Nanobody mutations against a Pontibacterium STAS/SEC14 protein

The target is a STAS/SEC14 domain-containing protein from Pontibacterium, possibly just one domain of it.

Target sequence: MALSSEFEEKDGYVIARISGVEALPNEYHEQVRLILAYCEATQCFNVLIDETEAHSCFTVKQEYELSSWLLSNPLMVKMKRIAWIGKQDKYERAKVFEGFTRIQDIDFHVFRRREGAERWLRGGSR

Starting nanobody, numbered sequentially along the chain: DVQLVESGGGLVQPGGSLRLSCAASESIFRGNSMAWYRQGPGEQRELVAVITVGGGTPYADSVKGRFTISRDNAKNMVYLLMSNLRPEDTAVYYCNRNRAAPWGQGTQVTVSS

A model of the two together, with the target as the first chain:
Amino acid sequence: MALSSEFEEKDGYVIARISGVEALPNEYHEQVRLILAYCEATQCFNVLIDETEAHSCFTVKQEYELSSWLLSNPLMVKMKRIAWIGKQDKYERAKVFEGFTRIQDIDFHVFRRREGAERWLRGGSR
Amino acid sequence: DVQLVESGGGLVQPGGSLRLSCAASESIFRGNSMAWYRQGPGEQRELVAVITVGGGTPYADSVKGRFTISRDNAKNMVYLLMSNLRPEDTAVYYCNRNRAAPWGQGTQVTVSS
């Protein structure tokens, strides 16, 4: 099942709900481009990335390469708060990525539940 | 200096179709993602669809599967094909590169039985 995405604008943040199976780097690249384009079109750069219905088939090396590609993207400088929620089997890798973003001064955080993520995106504490 | 001109709106019955057109100045269009927005009575202007320079088309959940955005880069035109229209799609439709000025006059779409 290929990747699919749904977008919803809330007051002060965008939700990108990702579903399906991600097996090719091109699918990752395109999904990022769609999220960034939606943020630009709304002029809203707080985003919840909801991957709870998504599955990734990437190796650890591929995930590292894709993360490096993302962090080098010049549009990332426009992003404000980025919240991520997803499946348990991706949580640990997402937490590692979260650590890398702190070195890059990127406000990315992994959450267990949507409620906490949305509260943070509206300006609350983590 | 007219920068954005929307057209193609009208009165249509539920379930009907319309094709909106947008002529954009080169300065707004060239090298940019383009989008359609709509504003219903008493509402804020909301994003409907985006088309990226590379051809990606993210849609608002409320219109996904019913609307198709496209662009003609040679003519600086953006289009919105609207199918299976519903009364809640009634709004003035605007095109732009993002949610900032300038704005055109928009084109009215009215869906009523």

The target's site combines a helical surface (E30, R33, L34, A37, Y38, E40, A41, T42), strand residues E6, F7 and E9, and loop residue Q43. All structures and binding effects here are computed, not measured, and may be mistaken. Each round mutates the working design, the best nanobody so far.

Round 1. Nanobody CDR2 residue T57 grazes target L34, P58 rests on target F7, L34 and Y38, and CDR3's N98 meets target Q43. What follows from T57→M, P58→V and N98→R?

Result: Affinity is expected to fall sharply. No reliable pose emerges, so contacts cannot single out a cause.

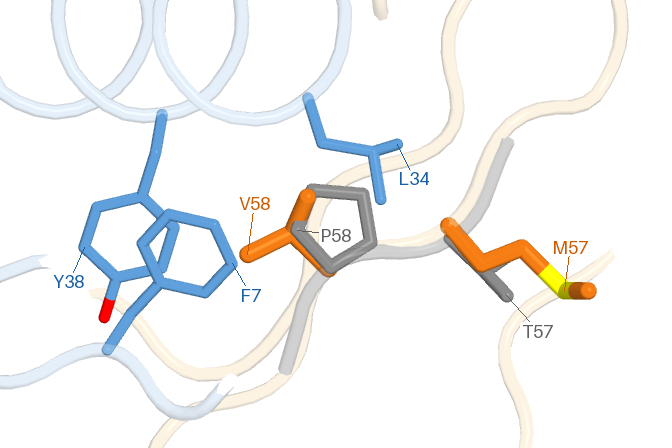
P58→V and T57→M overlaid on the earlier pose near target F7, L34 and Y38, with old side chains gray, new ones orange and target residues blue. These views use one predicted model apiece and draw its polar contacts as dashes; the text goes by what most predictions agree on, which may be fewer bonds.

Round 2. In CDR2, G56 brushes target E30 and L34, and Y59 brushes target F7 and Y38. How do G56→S and Y59→H fare with N98→M, beside target Q43?

Result: The trio is expected to reduce affinity. Its placement is too uncertain to explain why.

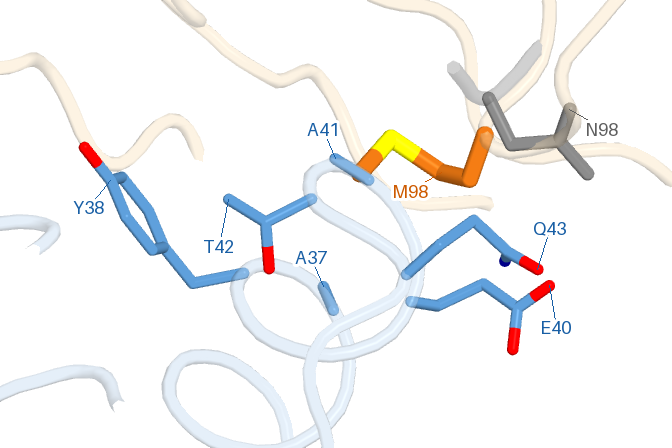
N98→M overlaid on the earlier pose near target E40, A41 and Q43.

Round 3. CDR2's V50 lies against target Y38 and A41, and T57 grazes target L34. CDR3's R99 forms a salt bridge with target E9, a backbone hydrogen bond with A41 and a contact with T42. What about V50→T, T57→M and R99→S?

Result: A large loss of affinity is expected, with no dependable pose. Serine cannot form the salt bridge, which may contribute.

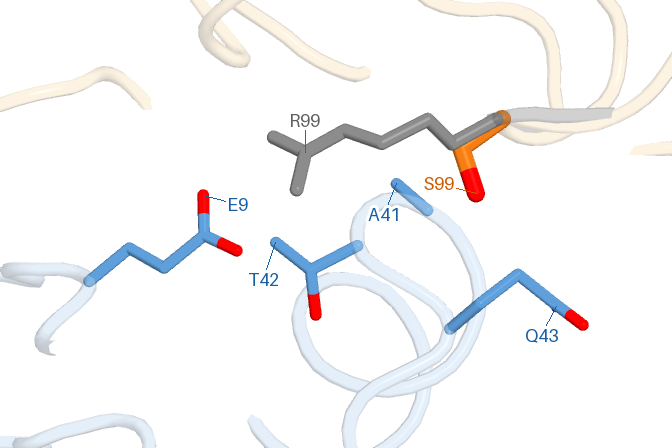
R99→S overlaid on the earlier pose near target E9, A41 and T42.

Round 4. T57 grazes target L34, P58 covers target F7, L34 and Y38, and CDR3's A100 has no steady partner. What do T57→S, P58→A and A100→D do?

Result: They are expected to enhance affinity and enter the working design. S57 still grazes target L34, A58 keeps only F7, and D100 reaches Q43. Nanobody V50 gains target A37, T52 gains L34, and N98 hydrogen-bonds to E40, while K64 loses its bond to target S4. Removing the rigid proline may let CDR2 settle, though no mutation is tested alone.

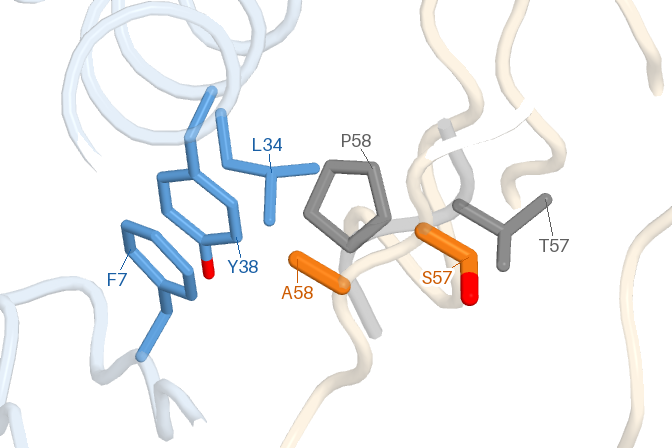
P58→A and T57→S near target F7, L34 and Y38.

Round 5. CDR1's A35 lightly touches target A41, as S57 does target L34. How do A35→Y and S57→L fare?

Result: Expected affinity drops steeply, and no trustworthy pose appears. The larger side chains may crowd the helix.

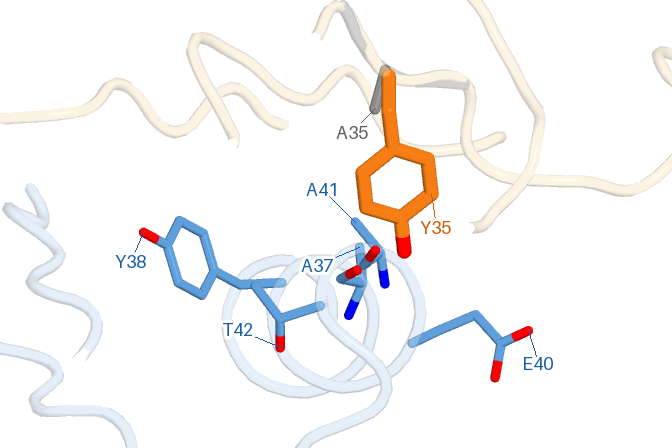
A35→Y overlaid on the earlier pose near target A37, Y38 and A41.

Round 6. A58 sits on target F7, and R99 engages target E9, A41 and T42. What happens with A58→W and R99→H?

Result: This pair is expected to reduce affinity greatly. The nanobody docks differently, with W58 on target A37, E40 and A41 and H99 on target E30. Tryptophan's bulk, the lost salt bridge or both could be responsible.

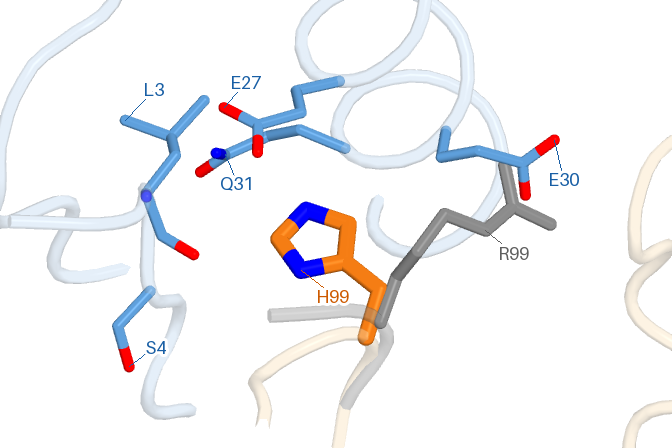
R99→H near target E27, E30 and Q31, with the old binder overlaid on the new pose.

Round 7. N98 hydrogen-bonds to target E40 and touches Q43, R99 pairs with target E9, and D100 leans on target Q43. What comes of N98→S, R99→T and D100→Q?

Result: Lower affinity is expected. Q100 keeps target Q43 and A58 gains L34 and Y38, but S98 and T99 only skim the surface. Losing the polar links to target E9, E40 and A41 is the likely cost.

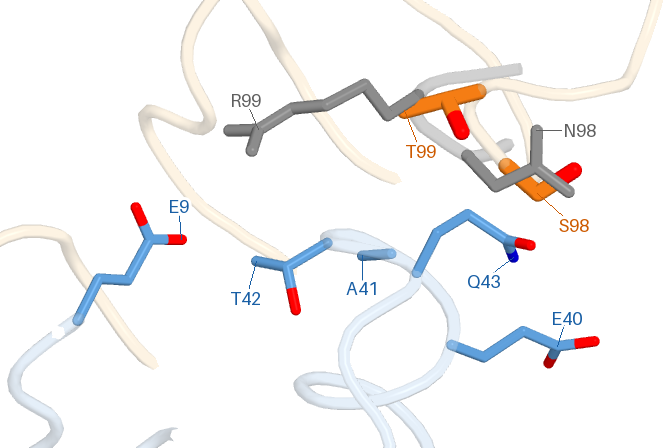
R99→T and N98→S near target E9, E40, A41 and Q43.

Round 8. CDR2's T52 nestles against target L34. What does T52→G do alone?

Result: It is expected to reduce affinity severely, leaving no credible pose. Glycine presumably gives up the packing and loosens the loop.

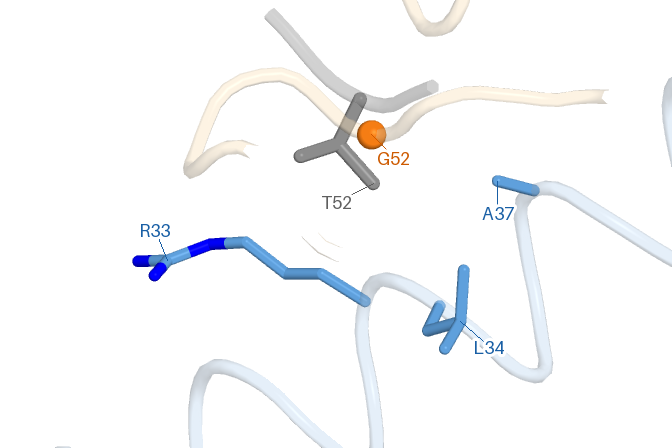
T52→G near target R33, L34 and A37.

Round 9. G56 makes only slight contact with target L34. What does G56→S do alone?

Result: Affinity is expected to rise, and S56 is kept. It hydrogen-bonds to target E30 and presses on L34, while A58 gains Y38. These gains apparently outweigh losing R99's bond to target A41 and D100's contact with Q43. Nanobody D61 also leaves the like-charged target E6. Round 2's setback therefore probably came from serine's companions or its context.

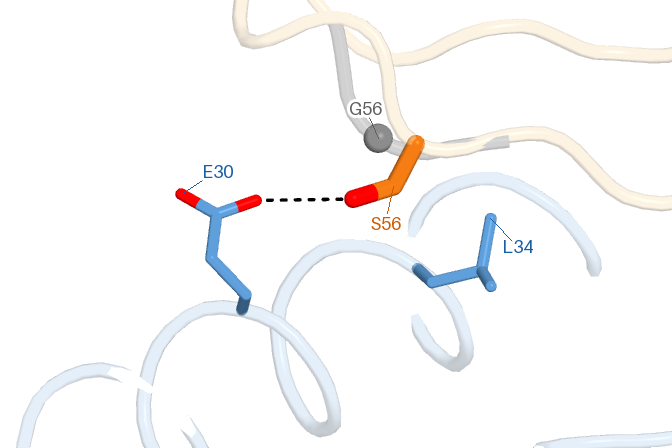
G56→S near target E30 and L34.

Round 10. S57 and Y59 just reach target L34 and F7, respectively, while N98 bonds to target E40. How do S57→L, Y59→W and N98→W fare?

Result: Expect a steep fall in predicted affinity. W98 keeps the hydrogen bond and L57 and W59 remain peripheral, but V50 loses target Y38 and A41. The added bulk may disturb the fit.

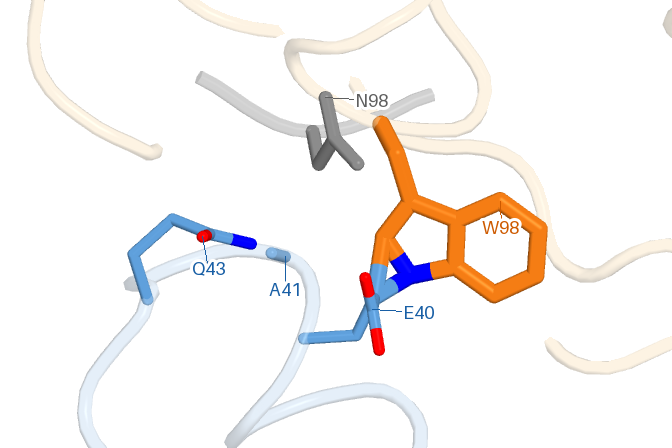
N98→W near target E40, A41 and Q43.

Round 11. S56 bonds to target E30 and touches L34, while A58 contacts target F7 and Y38. What follows from S56→L and A58→I?

Result: The pair is expected to enhance affinity and is carried forward. L56 gives up the hydrogen bond but lies against target E30 and L34, and I58 spans F7, L34 and Y38. R99 and D100 recover their lost contacts, though V50 leaves target Y38. Together the aliphatic side chains probably bury this hydrophobic patch better.

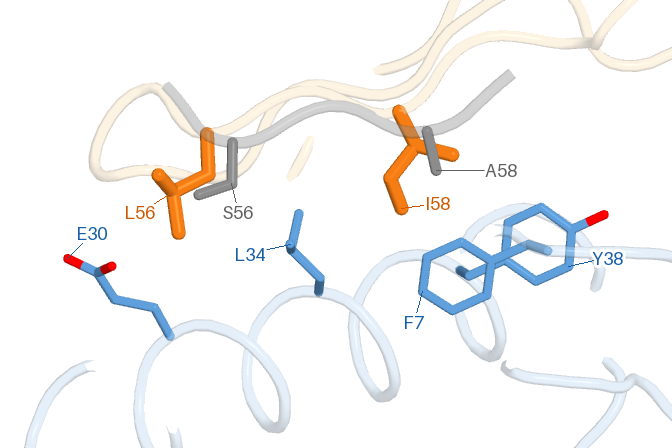
A58→I and S56→L near target F7, E30, L34 and Y38.

Round 12. I58 covers target F7, L34 and Y38. What does I58→P do?

Result: Proline is expected to reduce affinity greatly, despite touching the same residues. Framework L47 gains target E9 and T42, and V50 regains Y38, but S33 loses target A37, L56 loses L34, and R97 loses its salt bridge to E40. Proline's constrained backbone may shift how the nanobody sits.

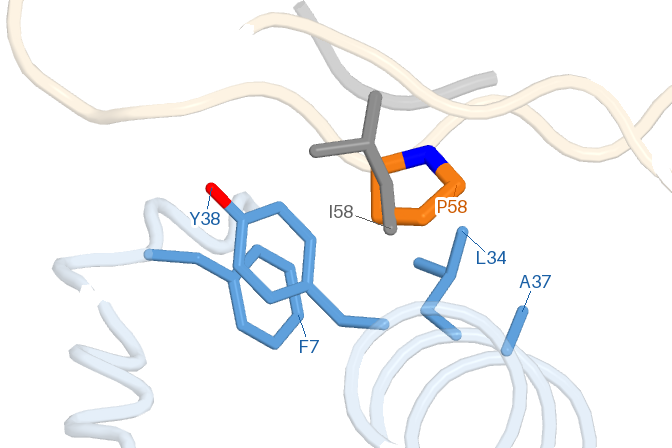
I58→P near target F7, L34 and Y38.

Round 13. R99 holds target E9, A41 and T42, and D100 touches target Q43. What about R99→G with D100→W?

Result: Expected affinity is much lower, with no convincing pose. As with the other replacements of R99, losing its charge is a plausible cause.

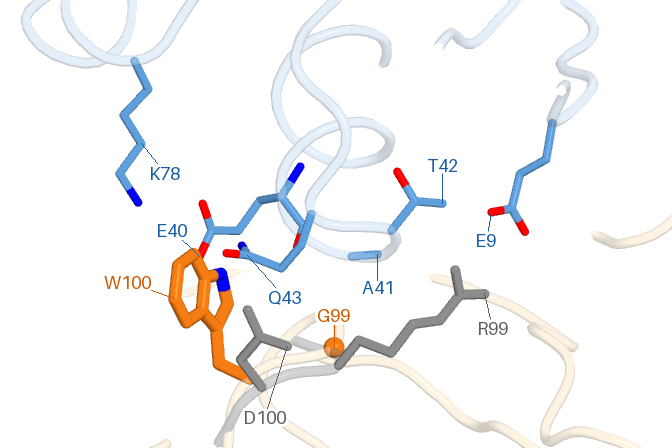
R99→G and D100→W overlaid on the earlier pose near target E9, T42 and Q43.

Round 14. I58 contacts target F7, L34 and Y38, while CDR3's A101 has no steady partner. How does I58→P fare with A101→G?

Result: A large reduction in affinity is again expected. P58 keeps the same partners and G101 finds none, while S33 and V50 lose target A37 and L56 loses L34. Round 12 suggests that proline suffices to explain this.

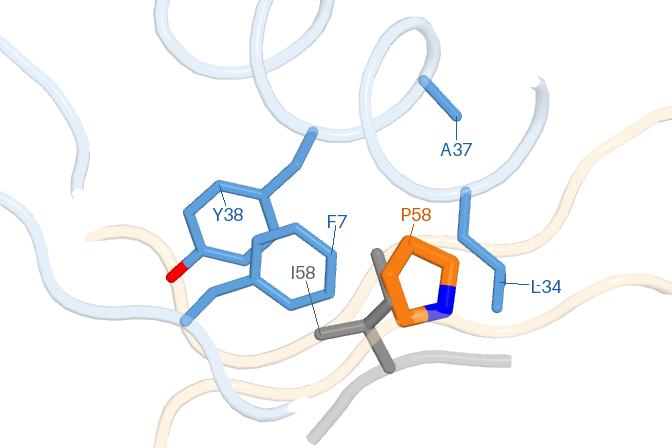
I58→P near target F7, L34, A37 and Y38.

Round 15. CDR1's S33 sits against target A37. What does S33→Y do?

Result: Tyrosine is expected to reduce affinity sharply, although it reaches target L36 and E40 as well as A37. The contacts do not explain the loss, but the ring may fit poorly so near the helix.

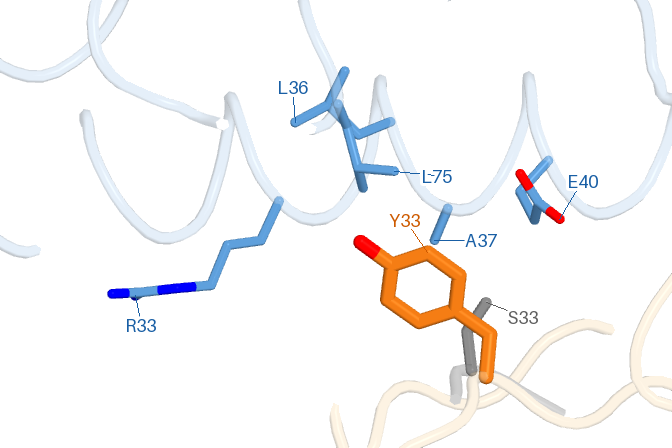
S33→Y near target L36, A37 and E40.

Round 16. L56 rests on target E30 and L34, and N98 bonds to target E40 and touches Q43. What comes of L56→F and N98→Y?

Result: Affinity is expected to drop greatly, and the pose is unresolved. Either ring might be too bulky.

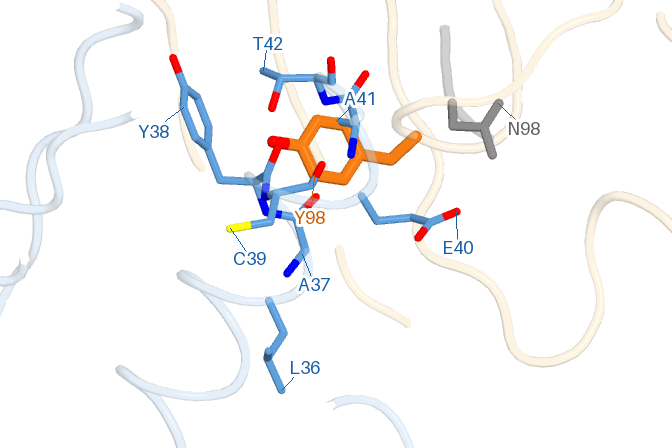
N98→Y overlaid on the earlier pose near target A37, E40 and A41.

The best design is that of round 11, which differs from the start by G56→L, T57→S, P58→I and A100→D. Its interface is modelled with confidence, and its expected affinity is far higher than the starting nanobody's.

Final sequence: DVQLVESGGGLVQPGGSLRLSCAASESIFRGNSMAWYRQGPGEQRELVAVITVGGLSIYADSVKGRFTISRDNAKNMVYLLMSNLRPEDTAVYYCNRNRDAPWGQGTQVTVSS

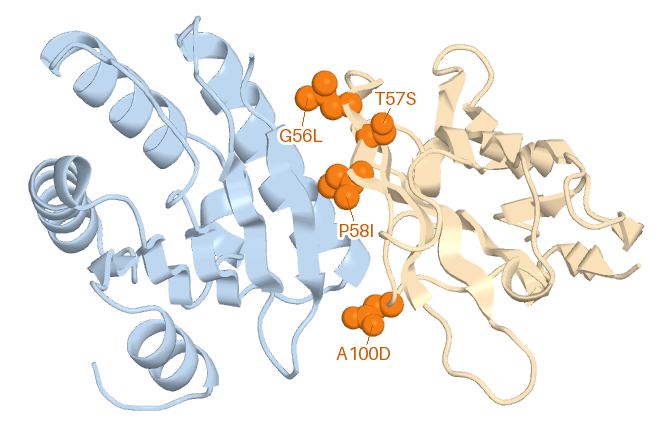
The final complex, with the target pale blue, the nanobody pale orange and side chains that differ from the start as orange spheres.

The predictions favor covering target F7, L34 and Y38 with medium-sized aliphatic side chains, here nanobody L56 and I58, supported by T52. Around target A37 and A41, they favor a small residue at nanobody position 33, with hydrophobic L47 and V50 and a hydrogen bond from nanobody Y37 to the A41 backbone. The target's acidic residues suit positive or polar partners: R99 for E9, and R97 and N98 for E40.

The predictions disfavor proline at nanobody position 58, glycine at 52 and tyrosine at 33, each tested alone. Replacing R99 or N98, or adding bulk at 35 or 57, also looks unfavorable, though these changes were tried only in combination.